# A nanobody interface on an XRE family regulator

The target is an XRE family transcriptional regulator from Pseudomonadaceae. The site considered here is mostly helical, with some loop at its edges.

Target sequence: MSATDLPKKLDELLGSGMTYKAIAERAKCDVSTVFRIRNGQISNPSYVAGTAIDQMHAELTKNGKQSLKKSAA

The binder is a 121-residue nanobody (VHH), which starts as: EVQLLESGGGLVQPGGSLRLSCAASGFTSDYYSDSWVRQAPGKGPEWVSGIRYAGSYIYYADSVKGRFTISRDNSKNTLYLQMNSLRAEDTAVYYCARDELGDDDEVEYYRGQGTLVTVSS

Folding the sequences together gives this model.
């Protein structure tokens, strides 16, 4: 379990069309915290935030291979 | 007043190279991240590469790692993407984007009009 790639994972989530607000809601933190994690200003984010970002990123990878058209069922 | 202006797209054969440019103007914040995002026909947008103004963090999507290089020329306030070994799947409109942390802890997102890259024989 590593938090070293969180900035890259956030880049990919935001680039796919996710918003800072949506990410912050799932990570249970402020939008500014998401921004600072992305910018490498928080090297040790909370377990909850790190786990949520990892999970969102895994979902992005899965959606890129499968059913993108069933996003909000 | 703020502006991001992409250029350098075009038609290129597989294996070829292009260099994209993004001229930034009107921005005054020091709290921002620059990136390249692309959108292929019929697909959702995909992040390609990012660079942080205040740090040395440079990141690439796995699909472009080793082939694309992001860079910045501070004297020209210009972001670049050097694209080598281009493949048909790289065909997309390429956008430069900037995220700024603003007042009230909101993030402002800016994206240019895009430049089309077509990789085809």

Numbering runs sequentially along each chain and follows no antibody scheme. Every structure and outcome here is computed rather than measured, so real binding may differ. Each step makes one mutation in the parent sequence, meaning the best design so far. The starting design has no reliably predicted position on the target.

## CDR3 and the surface around target Y20

Step 1. When V107W is introduced into the parent sequence, predicted binding weakens. A small, branched CDR3 side chain becomes a large indole ring. Neither version settles into a dependable pose, so contacts cannot explain the loss. V107 stays.

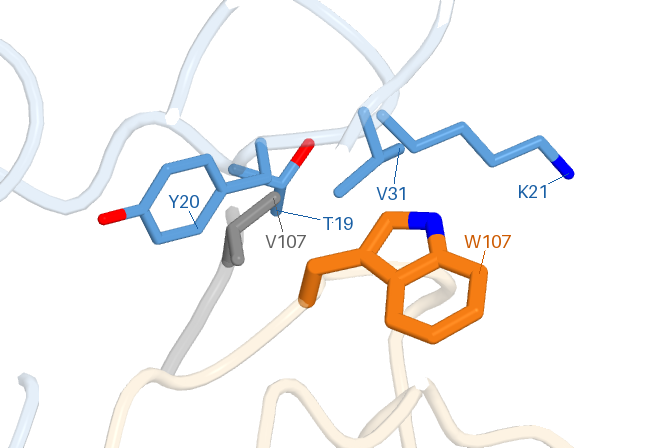
V107W near target T19, Y20, K21 and V31, with the old binder laid onto the new pose, the old side chain gray, the new one orange and target residues blue. Each close-up shows one of several predicted models, with close polar atoms joined by dashes; the description keeps to bonds found in a majority of the models.

Step 2. The change is Y109R, also in CDR3, and the predicted hold on the target is tighter. The binder now takes a defined position, with R109 resting against target L14 and Y20 and hydrogen bonding to the backbone of target L14 and M18. Arginine's long stem and hydrogen-donating tip plausibly suit a spot where nonpolar side chains lie beside exposed backbone. Y109R is carried forward.

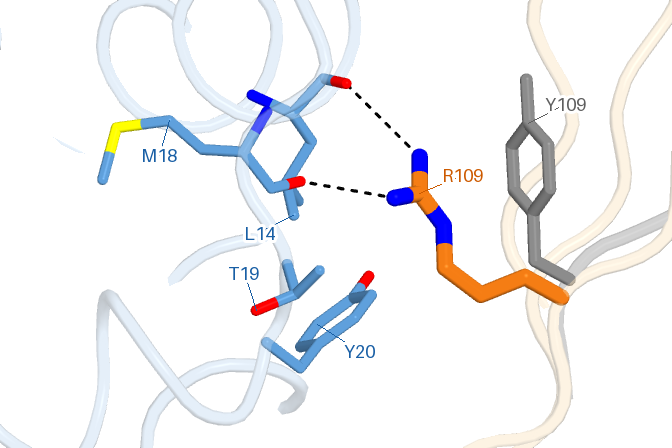
Y109R with target L14, M18, T19 and Y20.

Step 3. Adding D99I to the binder should make binding far weaker. In the parent, D99 of CDR3 forms a salt bridge with target R38 and both touches and hydrogen bonds to target Y20. Isoleucine can supply neither the charge nor the hydrogen bond, and the pose becomes uncertain. D99 is retained.

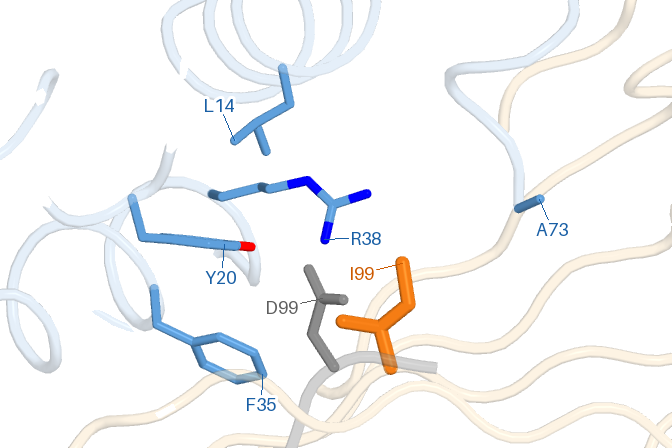
D99I with target L14, Y20, F35, R38 and A73.

## The CDR loops along target S32 to Q41

Step 4. Checked computationally, Y53S looks like a wash. The ring of Y53 in CDR2 lies against target N39 and Q41, whereas serine makes no lasting contact. Elsewhere, binder L101 gains contact with target R36, and binder R109 loses its hydrogen bond to the target L14 backbone. Either these shifts cancel or the ring contributes little. The parent is unchanged.

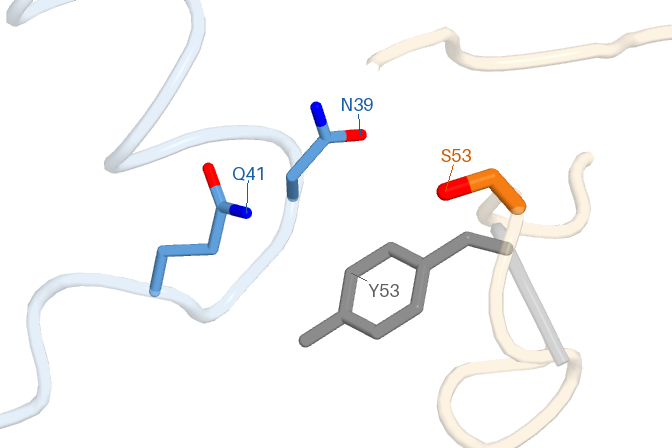
Y53S with target N39 and Q41.

Step 5. If L101I is tested, it should come out level with the parent sequence. Both isomers at this CDR3 position sit against target S32 and F35, suggesting that a nonpolar side chain of this size fits with either branching. Binder Y57 loses contact with target G40 at no evident cost. Leucine stays.

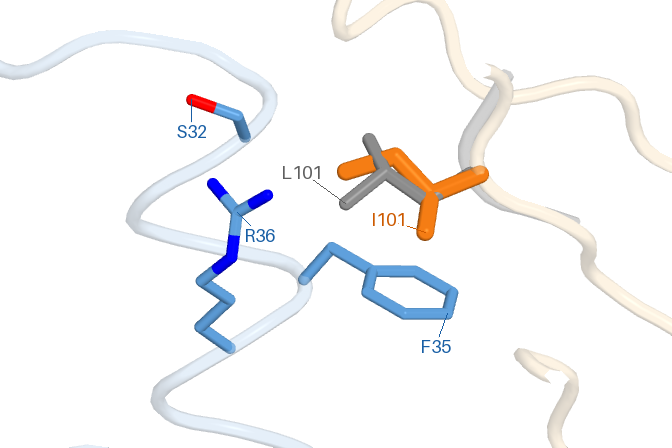
L101I with target S32, F35 and R36.

Step 6. When Y53A enters the parent sequence, predicted binding is essentially unchanged. Alanine's methyl group does not maintain tyrosine's contacts with target N39 and Q41. No compensating contact appears this time, which strengthens the inference that the ring is dispensable. The mutation is not kept.

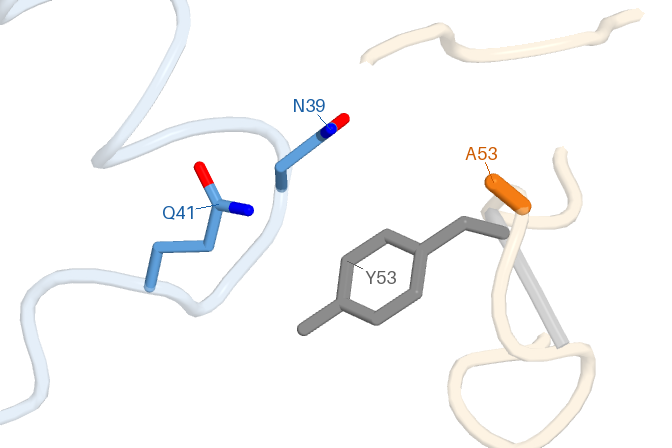
Y53A with target N39 and Q41.

Step 7. The change is Y53F, and the modelled hold is neither tighter nor looser. Only the hydroxyl is removed, yet consistent contact with target N39 and Q41 disappears again. With serine, alanine and phenylalanine all matching tyrosine, this side chain appears to carry little of the interface. Y53 remains.

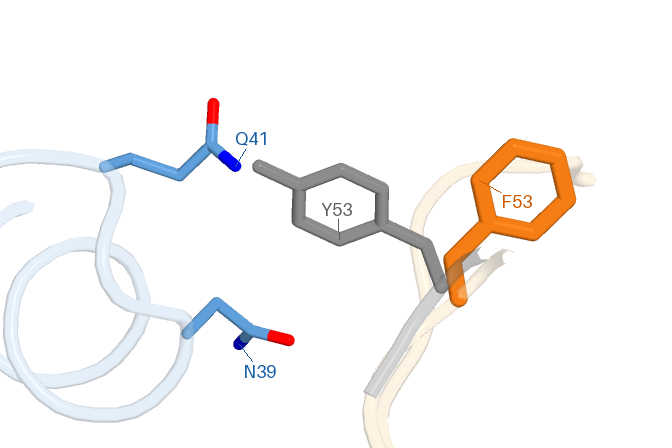
Y53F with target N39 and Q41.

## Around target Y20, F35 and R38

Step 8. Adding D99N should make binding much weaker. Asparagine has nearly the shape of aspartate and can hydrogen bond, but being neutral it cannot keep the salt bridge to target R38. The binder can no longer be placed reliably, which points to the charge as important. The mutation is dropped.

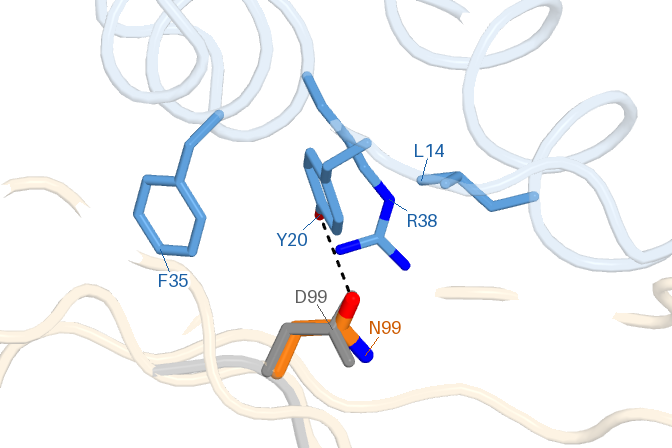
D99N with target L14, Y20, F35 and R38.

Step 9. Checked in silico, Y31D looks like a downgrade. Y31 in CDR1 only grazes target F35 and Q41, and aspartate brushes the same residues plus target R36 without forming a salt bridge. Such faint contacts do not explain the loss, though an aromatic ring may be the better neighbor for F35. Y31 stays.

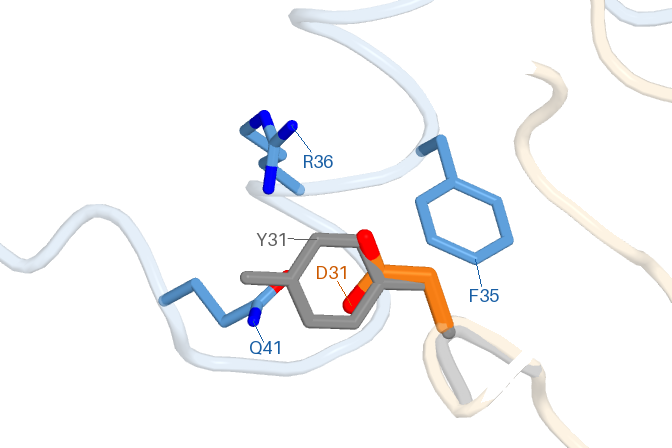
Y31D with target F35, R36 and Q41.

Step 10. If D99W is tested, it should come out behind the parent sequence. Tryptophan spreads across target L14, Y20 and R38 but gives up aspartate's salt bridge and hydrogen bond. Binder S35 gains a hydrogen bond to target R38, while binder R109 lets go of target L14. Binder D105 trades packing against target S32 for a bond to its backbone and approaches the like-charged target D30. The ring's broad contact may explain why the loss is milder than with isoleucine or asparagine, but D99 is kept.

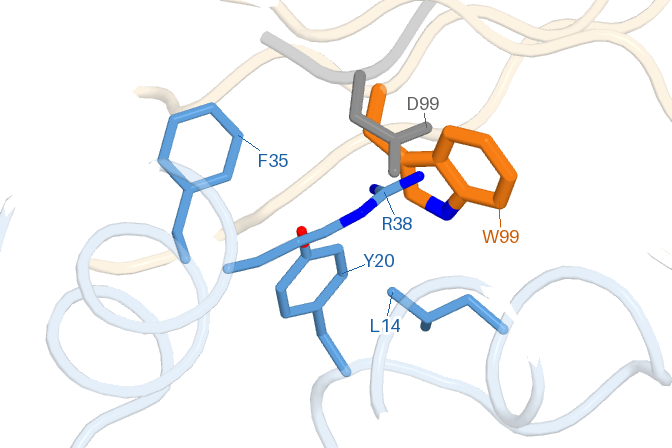
D99W with target L14, Y20, F35 and R38.

Step 11. When R109K is introduced, predicted binding weakens sharply. Arginine's contacts with target L14, M18 and Y20 give way to an uncertain pose. Lysine is also positive, so charge alone is evidently insufficient, and its amine may be unable to span the backbone as arginine's flat guanidinium does. R109 stays.

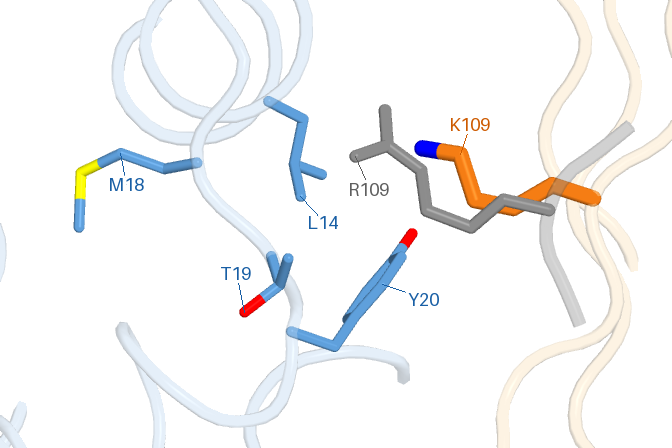
R109K with target L14, M18, T19 and Y20.

Step 12. The change is R109E, and the computed hold is about the same. Glutamate still touches target Y20, but replaces arginine's backbone bonds with a hydrogen bond to the Y20 backbone and a salt bridge to target K69. Binder R52 and Y57 lose packing against target R38 and G40, respectively. Since opposite charges fare alike while lysine and tyrosine fare worse, finding polar partners seems to matter more here than the sign of the charge. The parent keeps arginine.

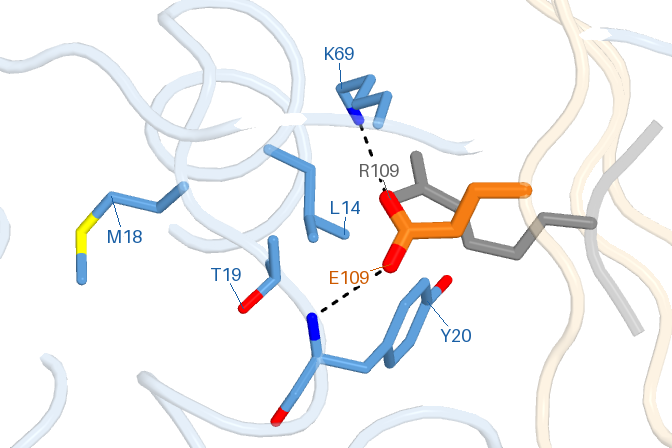
R109E with target L14, M18, T19, Y20 and K69.

## CDR2 and the target's N-terminal helix

Step 13. Adding Y59D should make binding tighter. Y59 in CDR2 leans on target P7 and K8, while aspartate keeps only K8 and sits near the like-charged target D5. That hardly looks favorable, although the positive K8 may offset the repulsion.

The benefit may instead come from a shift in how the binder sits. Its framework V37 now meets target G15, its Y53 backbone hydrogen bonds to target N39, and its D99 reaches target F35. Binder R52 loses both packing and a like-charge encounter with target R38, and binder Y57 leaves target G40. Y59D joins Y109R in the parent.

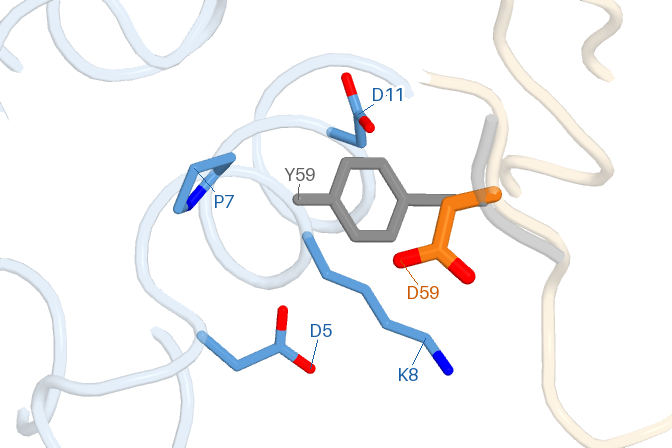
Y59D with target D5, P7, K8 and D11.

Step 14. Checked computationally, Y57S looks like an upgrade. Neither residue at this CDR2 position touches the target consistently, so direct contacts do not explain the gain. Removing the ring may let the binder settle differently: its Y31 now rests on target F35, although its D59 also nears the like-charged target D11. Y57S is carried forward.

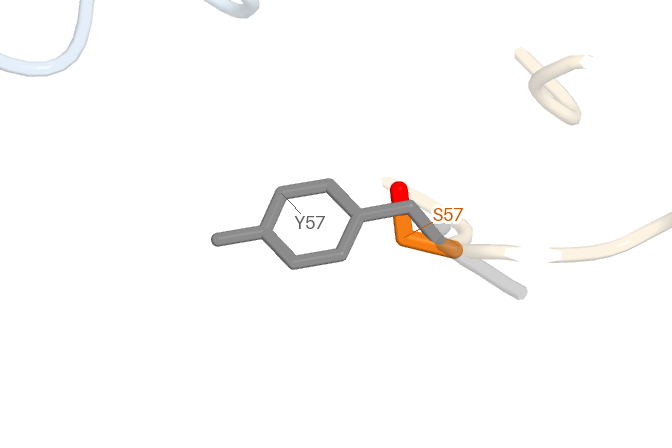
Y57S, with no target residue close enough to be drawn.

## CDR3 against target S32, F35 and R38

Step 15. If D105L is tested, it should finish level with the parent sequence. D105 in CDR3 sits against target S32, while leucine only skims target V31, S32 and R36. A nonpolar side chain generally pays off when buried, and this one appears to bury little. D105 remains.

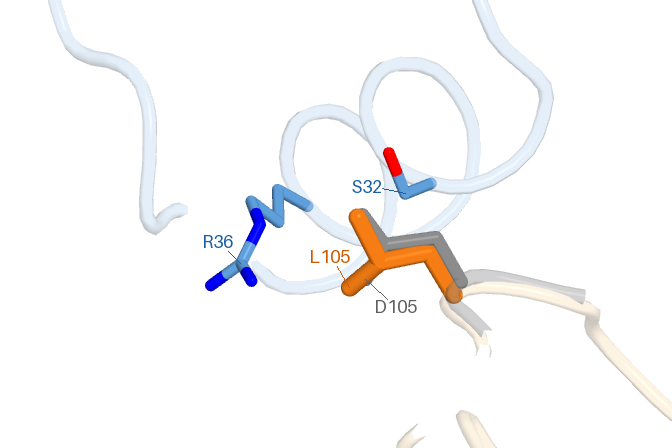
D105L with target S32 and R36.

Step 16. When L101W is introduced, predicted binding is greatly weakened. Tryptophan touches target S32 and F35 as leucine does, but binder D105 loses its contact with S32. That small difference does not account for so large a drop. Given that isoleucine was tolerated, the indole may simply be too bulky against this helix. L101 stays.

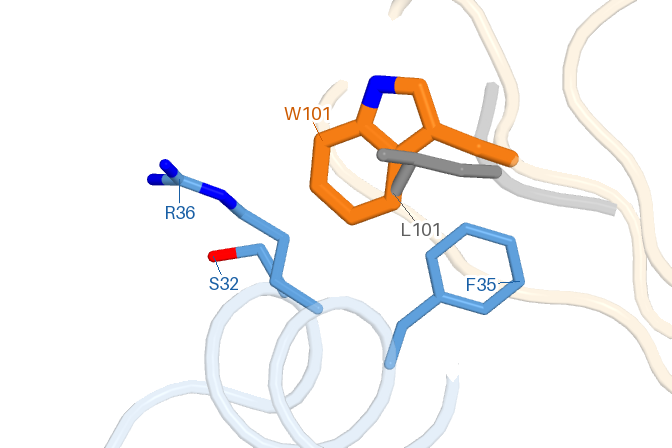
L101W with target S32, F35 and R36.

Step 17. The change is D99Q, and the predicted hold is far looser. Glutamine keeps the hydrogen bond to target Y20 and touches target R38, but loses the salt bridge and the contact with target F35. Binder V37 leaves target G15, and the binder's Y53 backbone releases target N39. Binder R109 moves away from R38 and recovers contacts that have lapsed in the parent, with Y20 and the backbone of target L14 and M18, yet this does not compensate. As with asparagine, the missing charge is the likely cause, and the mutation is discarded.

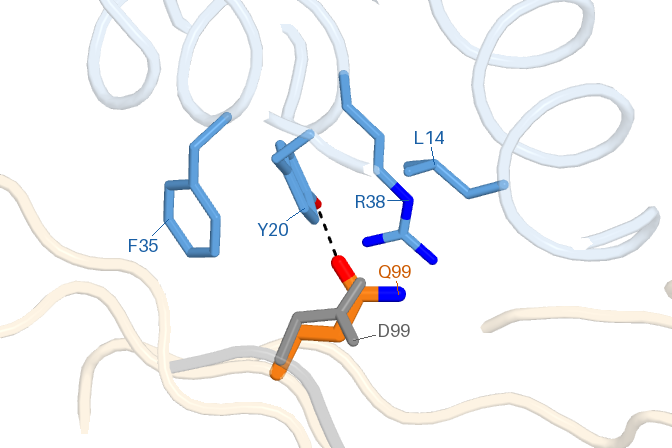
D99Q with target L14, Y20, F35 and R38.

Step 18. Adding D99E should make binding weaker. Glutamate preserves the salt bridge to target R38 and the hydrogen bond to target Y20, and binder R109 recovers the same contacts as in step 17. However, binder positions 99 and 31 lose target F35, binder S33 loses its hydrogen bond to R38, and binder V37 leaves target G15. The charge probably limits the damage compared with glutamine, while the extra methylene seems to disturb the surrounding fit. D99 stays.

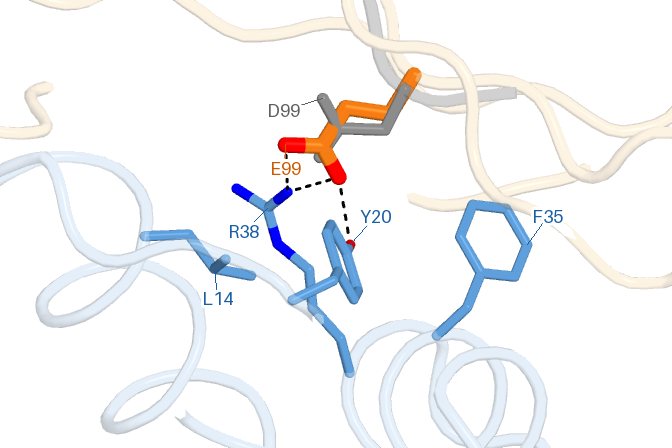
D99E with target L14, Y20, F35 and R38.

## The whole interface

The best design is Y57S/Y59D/Y109R. It is predicted to bind far better than the starting nanobody, and its interface is modelled with confidence.

Final sequence: EVQLLESGGGLVQPGGSLRLSCAASGFTSDYYSDSWVRQAPGKGPEWVSGIRYAGSSIDYADSVKGRFTISRDNSKNTLYLQMNSLRAEDTAVYYCARDELGDDDEVERYRGQGTLVTVSS

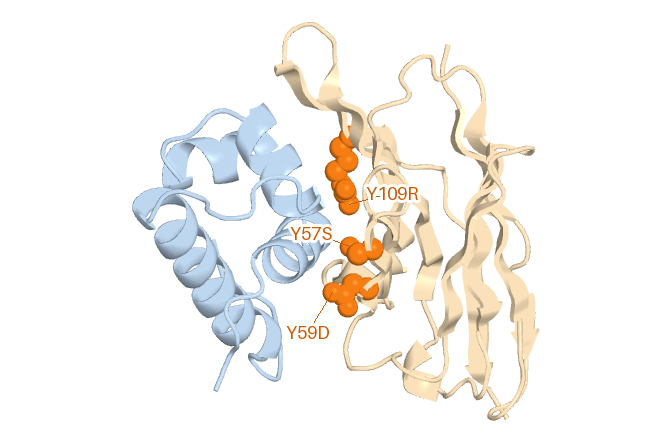
The final complex, with the target pale blue, the binder pale orange and the Y57S/Y59D/Y109R side chains as orange spheres.

Above all, the predictions favor a short acidic side chain at binder position 99, facing target R38 and Y20. They also favor a medium aliphatic residue at 101 against target F35, tyrosine over aspartate at 31, and a residue at 109 that can engage the target backbone, either arginine or glutamate when they were compared. In CDR2, aspartate at 59 and serine at 57 outperform tyrosine, apparently indirectly, while positions 53 and 105 of the binder tolerate the replacements tried.

Other modelled contacts are untested by mutation: binder R52 and D62 form salt bridges with target D11 and K8, respectively, and framework W47 lies across target K8, D11 and E12. The predictions argue against neutralizing or lengthening binder D99, placing tryptophan at 101 or 107, and treating lysine as a stand-in for arginine at 109.